A lone tryptophan sat in a loop of the binding site on p37, a putative tail fiber assembly protein from Yersinia. Around it, the site spread over strands, loops and helices, mixing nonpolar and charged side chains.

The target sequence was: MKALFSPKLITFIPENMVVDGSYSHNITDSLIAVTDEELATYWRQNSPDGKTLGVVDGRPIWVNLPLPLHEELVLGSSTKKSQLKADADSEIDWRQDAVDAEEANKKEISALAAWRKYRIALMRIDVSHMPITWPIKPE

The starting design, an 87-residue helical minibinder, was: SSEILEKKKKELIEKFGKKVKKRGGKSTPETVLEIMQFLVDIRAEEGLTKKEAEEFVKSVIREMAKNPYLYKAAKKLKKLYDKAMGR

Backbone model:
């Protein structure tokens, strides 16, 4: 099946629906022919991560998601990072207390080192740069 | 058939509800455009007349309005669809 592309709707419209009066003349007058490669790349295809279908020079192309969505994702990731850091701080603090009191066993000392490595990995994450690979919690 | 359309409607609601949830719970203009494309494709696949497609779109919008992730998109989709049809 072939389709025409609407730059105004950022939508592929099957050819049979172009001529049957379904769409306003404002839409049908602006439709463009697209190549077979463009159809195979963009029509009914999943967008790459962080991208959506858009229009450049009248042609369909994958474009970056707009800043408001990006800022929302960054905020969510920043919140997650803060919570994971708080968890790590808690796991480190009481084990460090046990070490300082000379009451820590070997398992607690080993876990303390693992939680410290985990916290370092967390603090190095740039939440504005996606995709994010979250470090695996110790244990 | 109407059974197939009900299945495709449920699939649409589930697909895009999950997508909005994954994106932080807020629908975007891009989400509305993606749903519009999905509806155009369903009409072509099922061979719906213009009138049948309008009724299906109304049904989809009603279900979107009941969904905690899609209810705002429902209003925007109605506006987009009406504009595209010349209304």
């Amino acid at each position: 099946m072939k389709a025409l592309f609407s730059p105004k709707l950022i939508t592929f419209i099957p050819e049979n629906m172009v001529v049957d009066g379904s769409y306003s003349h404002n839409i049908t007058d602006s439709l463009i022919a697209v190549t077979d490669e463009e159809l195979a790349t963009y029509w009914r295809q999943n967008s790459p991560d962080g991208k959506t279908l858009g229009v450049v020079d009248g042609r369909p192309i994958w474009v970056n998601l707009p800043l408001p969505l990006h800022e929302e994702l960054v905020l969510g990731s920043s919140t997650k990072k803060s919570q994971l850091k708080a968890d790590a701080d808690s796991e480190i603090d009481w084990r460090q207390d046990a070490v300082d009191a000379e009451e820590a066993n070997k398992k607690e000392i080993s876990a303390l080192a693992a939680w410290r490595k985990y916290r370092i990995a967390l603090m190095r994450i740039d939440v504005s740069h996606m995709p994010i690979t979250w470090p695996i919690k110790p244990e | 058939s109407s059974e197939i359309l009900e299945k495709k409607k449920k699939e649409l609601i589930e697909k895009f509800g999950k997508k909005v949830k994954k994106r932080g719970g807020k629908s975007t203009p891009e989400t509305v455009l993606e749903i519009m494309q999905f509806l155009v494709d369903i009409r072509a696949e099922e061979g719906l007349t213009k009138k049948e497609a309008e009724e299906f779109v109304k049904s989809v919008i009603r279900e979107m309005a009941k969904n905690p992730y899609l209810y705002k998109a429902a209003k925007k989709l109605k506006k987009l669809y009406d504009k595209a049809m010349g209304r």

All structures and outcomes here were predicted computationally, and none was checked by experiment. Each mutant was built on and compared with the baseline, the best design so far, and its substitutions were carried forward only if it ranked higher.

A quick pass on A to G at position 84 suggested weaker predicted binding. In the binder's fourth helix, the alanine had rested against target L9 and Y23, with a backbone hydrogen bond to target S24. The mutant could not be placed reliably, but glycine may have cost both packing and helix stability.

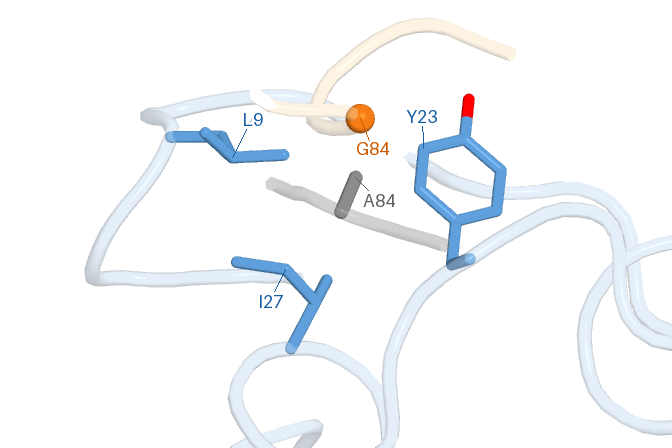
A to G at position 84 near target L9, Y23 and I27, with the old side chain gray, the new residue orange and the target's residues blue. Here and below, any dashes link polar atoms that lie close in one sampled model; only those that persist from model to model count as bonds in the text.

Predicted binding, given E to W at position 45, dropped. This glutamate in the second helix had formed a salt bridge with target R44. No dependable pose emerged, so it was only an inference that the starting design missed the charge or could not accommodate the large ring.

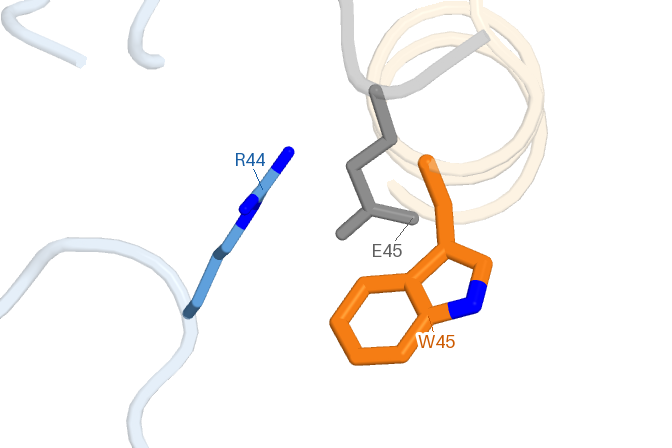
E to W at position 45, beside target R44.

The V to Q substitution at position 40 compromised modelled affinity. The valine, also in the second helix, had nestled against target T11 and P14. The new arrangement was uncertain, though a longer, polar side chain plausibly suited that close fit less well.

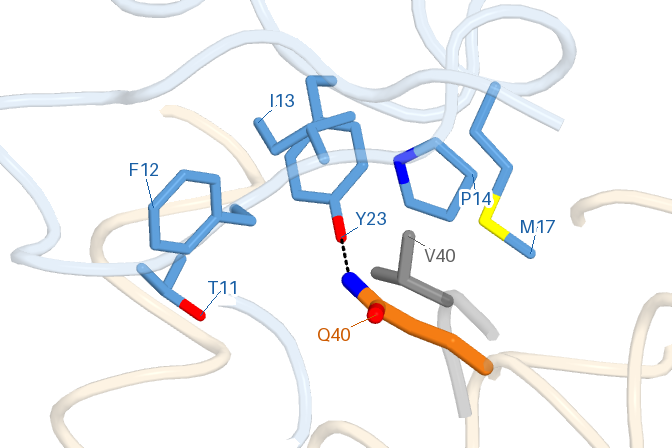
V to Q at position 40, with target T11, F12, I13, P14, M17 and Y23.

At first look, A to V at position 44 seemed to hurt predicted binding. One helical turn farther along, the alanine had touched target M1 and P14. Valine is bulkier and less comfortable in a helix, and either could have mattered, but the mutant's pose was too doubtful to tell.

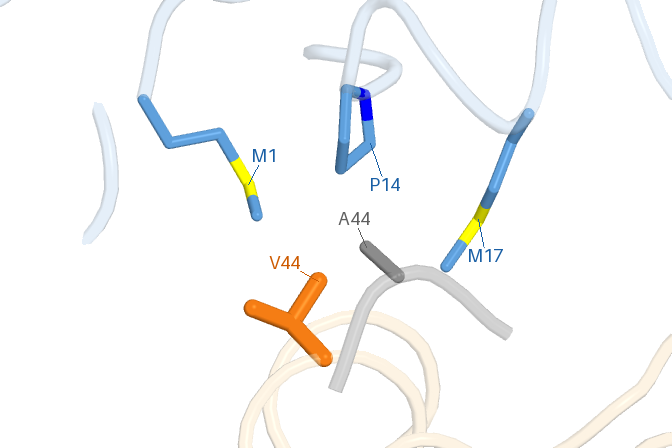
A to V at position 44, with target M1, P14 and M17.

With K to V at position 26 and L to R at position 33, computed binding rose sharply, and the pair entered the baseline. In the loop before the second helix, valine kept the lysine's packing against target E72 but gave up its salt bridge. On the helix, arginine lay against target I10 as leucine had, while binder A84 gained a further backbone hydrogen bond to target S24. These contacts did not explain so large a gain, and neither substitution could be credited alone.

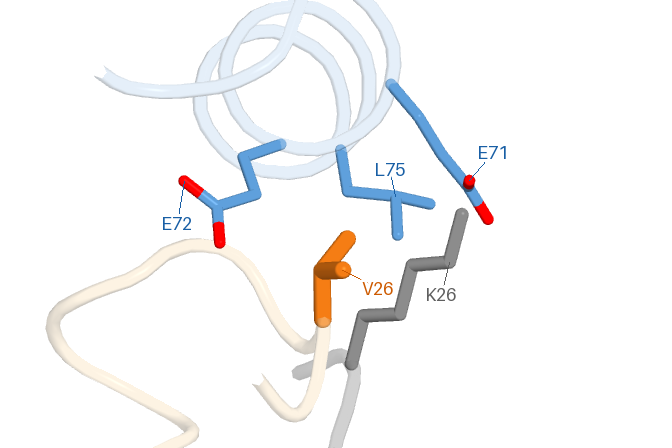
K to V at position 26, with target E71, E72 and L75.

The M to F substitution at position 36 boosted predicted affinity and was kept. From the second helix, methionine had only grazed target T11 and Y23, whereas phenylalanine settled against target L9 and T11. The rigid ring probably filled this patch better, although the recently gained hydrogen bond from binder A84 disappeared.

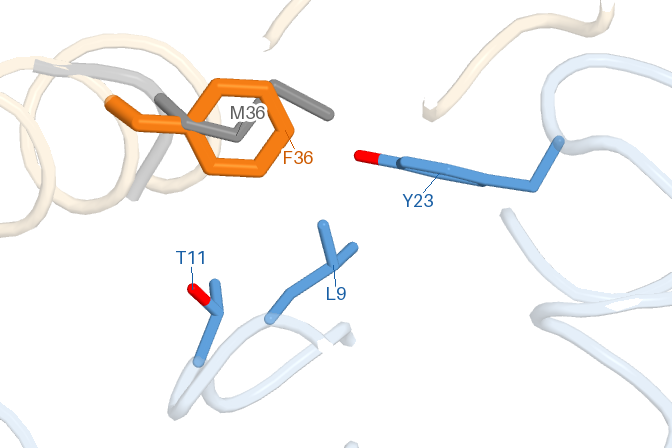
M to F at position 36, with target L9, T11 and Y23.

A quick check of F to Y at position 36 predicted little change, so phenylalanine stayed. Tyrosine held on to target T11 and exchanged packing on target L9 for a hydrogen bond to target Y23. Elsewhere, binder K15 reached target N46 while binder K50 let go of target G21 and S22, among other gains and losses that may have cancelled out.

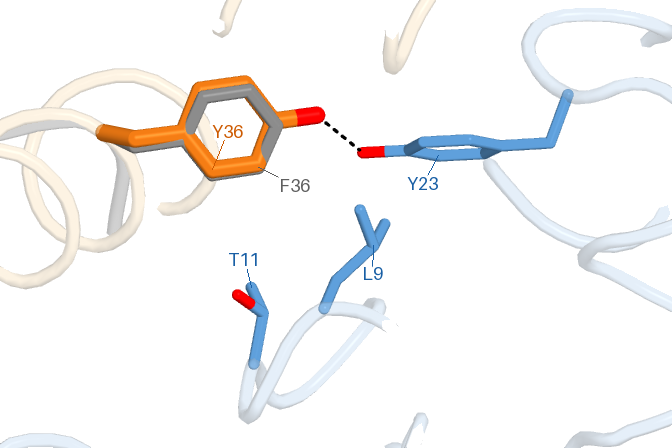
F to Y at position 36, with target L9, T11 and Y23.

Modelled binding, given K to E at position 76, stayed level. The lysine in the fourth helix had merely brushed target E72, and glutamate found no lasting partner. The position was probably too peripheral for a charge reversal to matter.

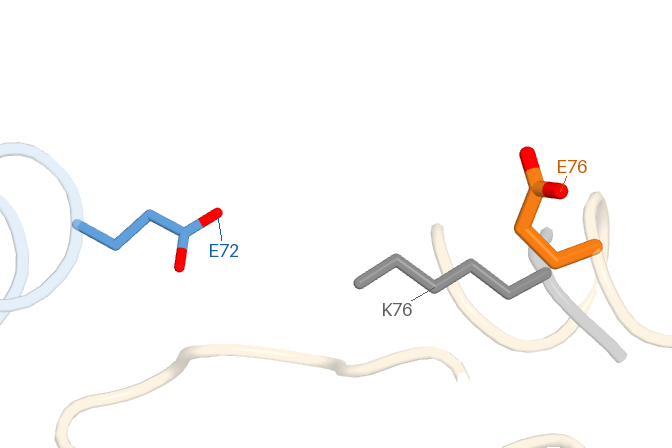
K to E at position 76, near target E72.

The R to F substitution at position 43 severely compromised predicted affinity. This arginine in the second helix had lain against target M17, formed a salt bridge with target D20 and hydrogen-bonded to target S22. Phenylalanine preserved only the packing, which suggested that this target loop needed the charged, hydrogen-bonding tip.

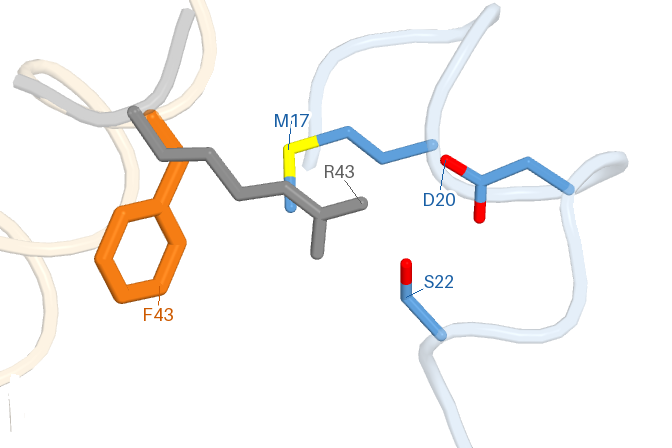
R to F at position 43, with target M17, D20 and S22.

A brief look at K to R at position 76 found it neutral for computed binding. Arginine retained the positive charge but made no persistent contact in place of the lysine's faint touch on target E72, again consistent with a peripheral position.

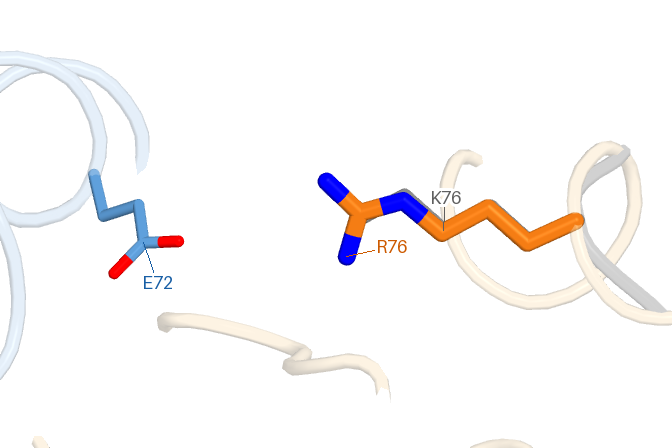
K to R at position 76, near target E72.

Given Q to V at position 37 and K to T at position 50, expected binding fell. Glutamine in the second helix had packed against target T11 and F12 and hydrogen-bonded to the latter's backbone, while valine scarcely reached target T11. In the third helix, threonine lost the lysine's hold on target G21 and S22. Binder F36 also lost its packing, and new contacts elsewhere apparently did not compensate. Either shortened side chain could have been responsible.

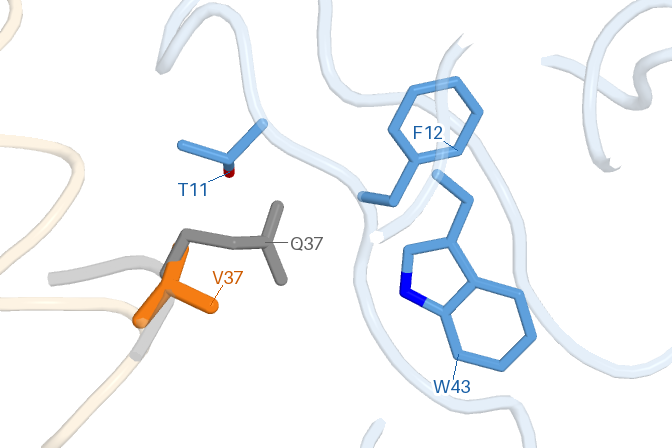
Q to V at position 37, with target T11, F12 and W43.

Together, R to Q at position 33, D to T at position 41 and K to T at position 50 greatly reduced predicted affinity. Packing on target I10 faded to a light touch with glutamine. In the second helix, T41 still met target R44 but lacked the aspartate's salt bridge to it and hydrogen bond to target W43, the site's tryptophan. Binder T50 lost the bond to the target G21 backbone. The missing polar links offered a likely cause, though their shares could not be separated.

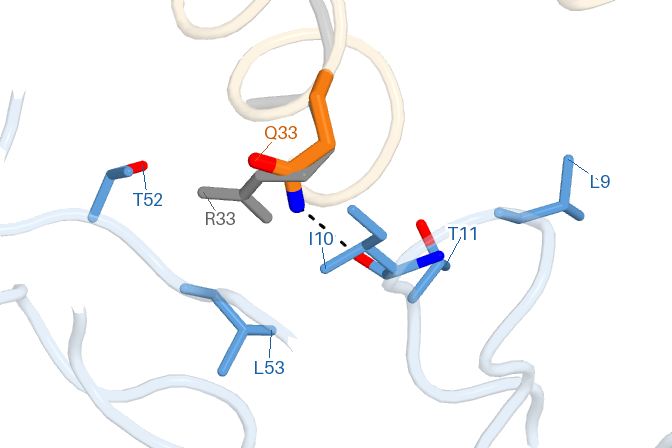
R to Q at position 33, with target L9, I10, T11, T52 and L53.

A quick pass on G to S at position 25 pointed to stronger predicted binding, and serine joined the baseline. The loop glycine had hardly met target G76, whereas serine sat against target P68 and E72. Its neighbor, binder V26, moved from target P68 and L73 to target L75. A small side chain may have both added contact and steadied the loop.

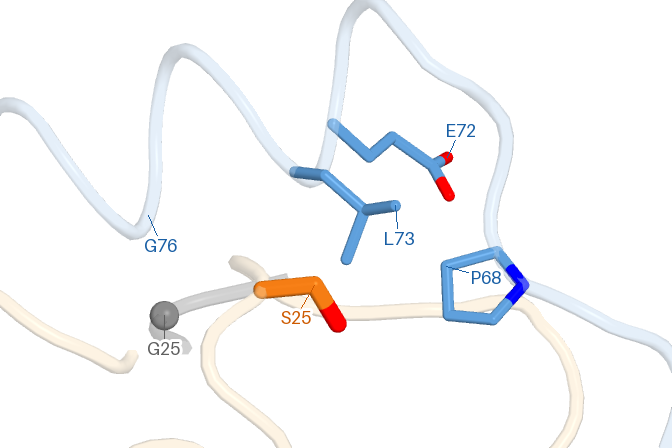
G to S at position 25, with the old binder laid onto the new pose near target P68, E72, L73 and G76.

Computed binding, given E to Y at position 45 and K to S at position 50, held steady, and neither was kept. By now the glutamate only skimmed target R44, as did tyrosine. Serine lost the hydrogen bond to the target G21 backbone and most contact with target S22, suggesting that the lysine was dispensable here, unless tyrosine offset its loss.

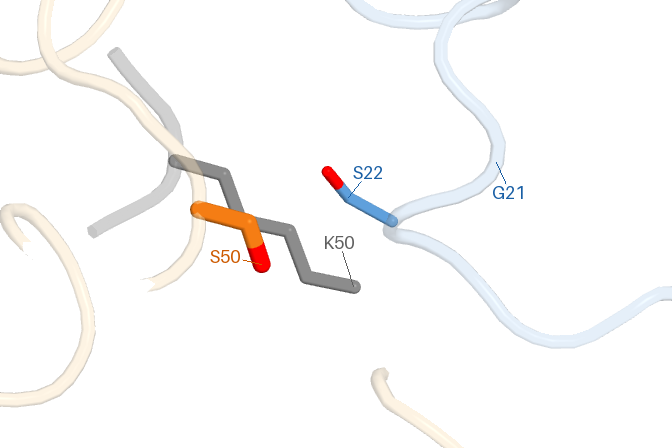
K to S at position 50, with target G21 and S22.

The pairing of R to L at position 43 with E to Q at position 45 sharply weakened modelled affinity. Neither new side chain held a stable contact, the pose shifted, and binder V26 and R33 lost contacts too. Removing the arginine's links to target M17, D20 and S22 seemed the likelier cause, given the earlier phenylalanine mutant at that position.

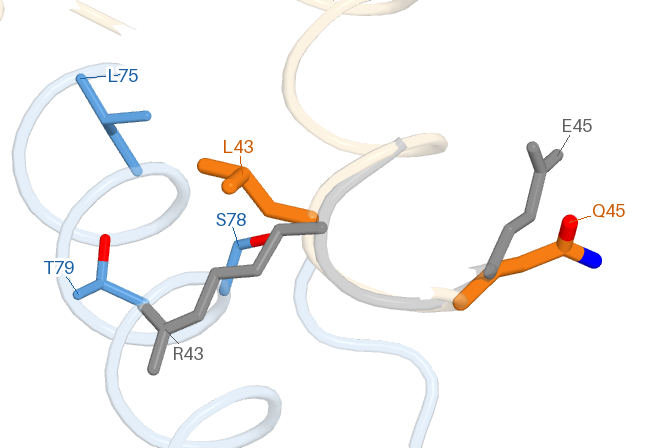
R to L at position 43 and E to Q at position 45, with the old binder laid onto the new pose and target L75, S78 and T79 drawn.

On a first look, E to R at position 30, R to H at position 43 and G to K at position 86 seemed to hurt predicted binding badly. In the second helix, R30 kept the glutamate's contact with target L65 but lost target T52. Near the binder's end, lysine just grazed target S24, as glycine had. Histidine touched target M17 without bonding to target D20 or S22, which again implicated position 43 without isolating it.

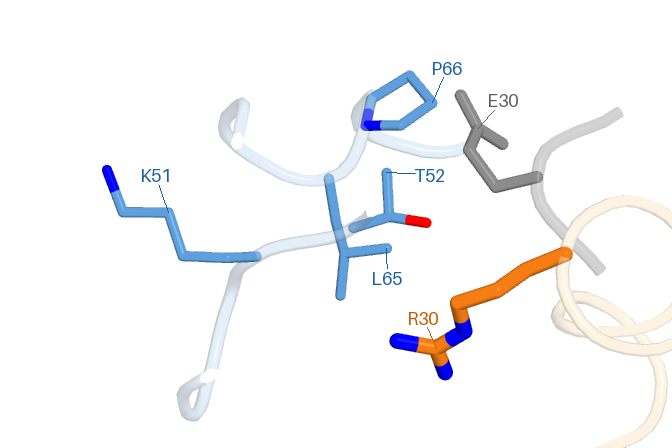
E to R at position 30, with target K51, T52, L65 and P66.

With V to N at position 26, R to F at position 33 and K to F at position 83, predicted binding rose, and all three were kept. Asparagine left target L75 for target P66 and L69 and hydrogen-bonded to the target L67 backbone. Binder F33 lay against target L9 and I10, giving up the arginine's contact with target L53 and bond to the target I10 backbone. In the fourth helix, F83 covered target K8, L9 and I27, where lysine had only brushed target S24. Better burial around target L9 and a better anchored loop could each have contributed.

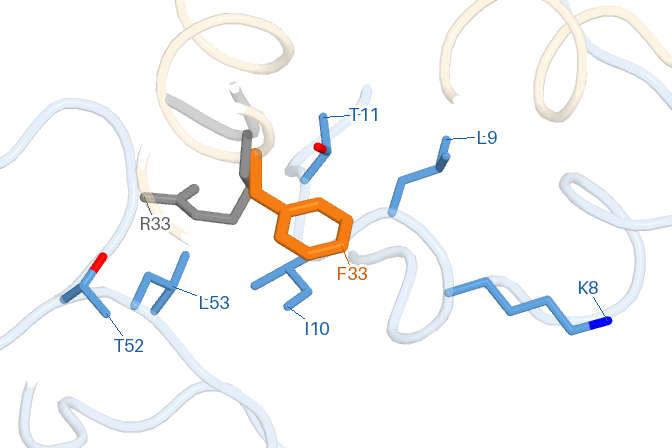
R to F at position 33, with target K8, L9, I10, T11, T52 and L53.

The Q to M substitution at position 37 compromised expected affinity, so glutamine remained. Methionine packed against target T11 and L53 but could not replace the hydrogen bond to the target F12 backbone, and binder D41 lost its bond to target W43. As with valine here, a nonpolar side chain seemed a poor partner for the strand's polar backbone.

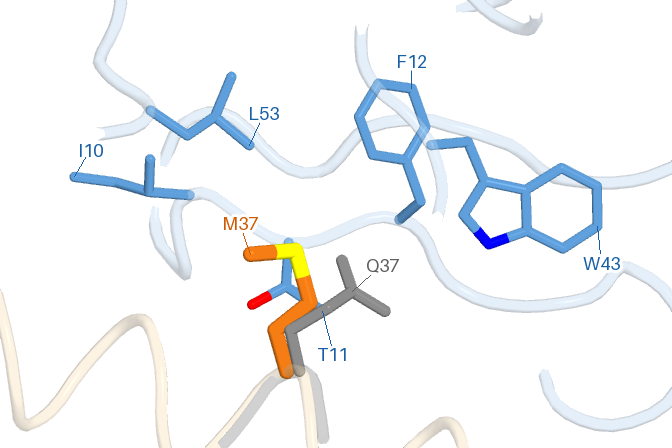
Q to M at position 37, with target I10, T11, F12, W43 and L53.

The best design overall carried S25, N26, F33, F36 and F83. It ranked far above the start, and its interface was predicted with confidence.

Its sequence was: SSEILEKKKKELIEKFGKKVKKRGSNSTPETVFEIFQFLVDIRAEEGLTKKEAEEFVKSVIREMAKNPYLYKAAKKLKKLYDFAMGR

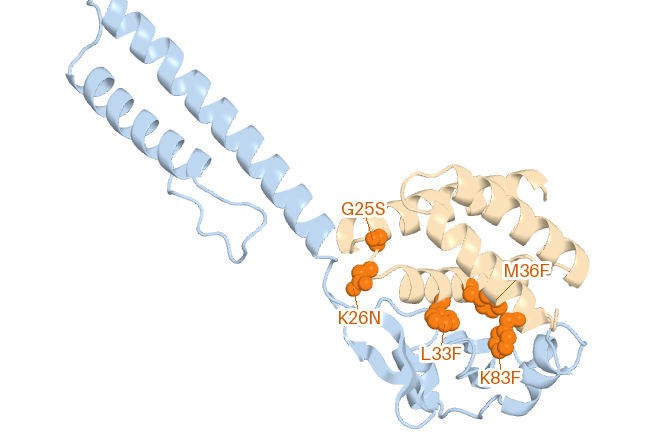
The whole final complex, with the target pale blue, the binder pale orange and the side chains that differ from the start as orange spheres.

The predictions favored a binder that covered target L9, I10 and T11 with nonpolar side chains: phenylalanine at position 36, where tyrosine did about as well, and at positions 33 and 83, whose benefit appeared only jointly with N26. They favored small polar residues at binder positions 25 and 26, against the target stretch from P66 to E72, and compact side chains at binder V40, A44 and A84.

The preferred polar anchors were binder R43 for target D20 and S22, binder Q37 for the target F12 backbone and, less certainly, binder D41 for target W43 and R44. Binder position 76, and perhaps 50, allowed more freedom. The predictions argued against glutamine at position 40, valine at 44, tryptophan at 45 and glycine at 84, against trading a polar anchor for packing alone, and above all against replacing the arginine at position 43.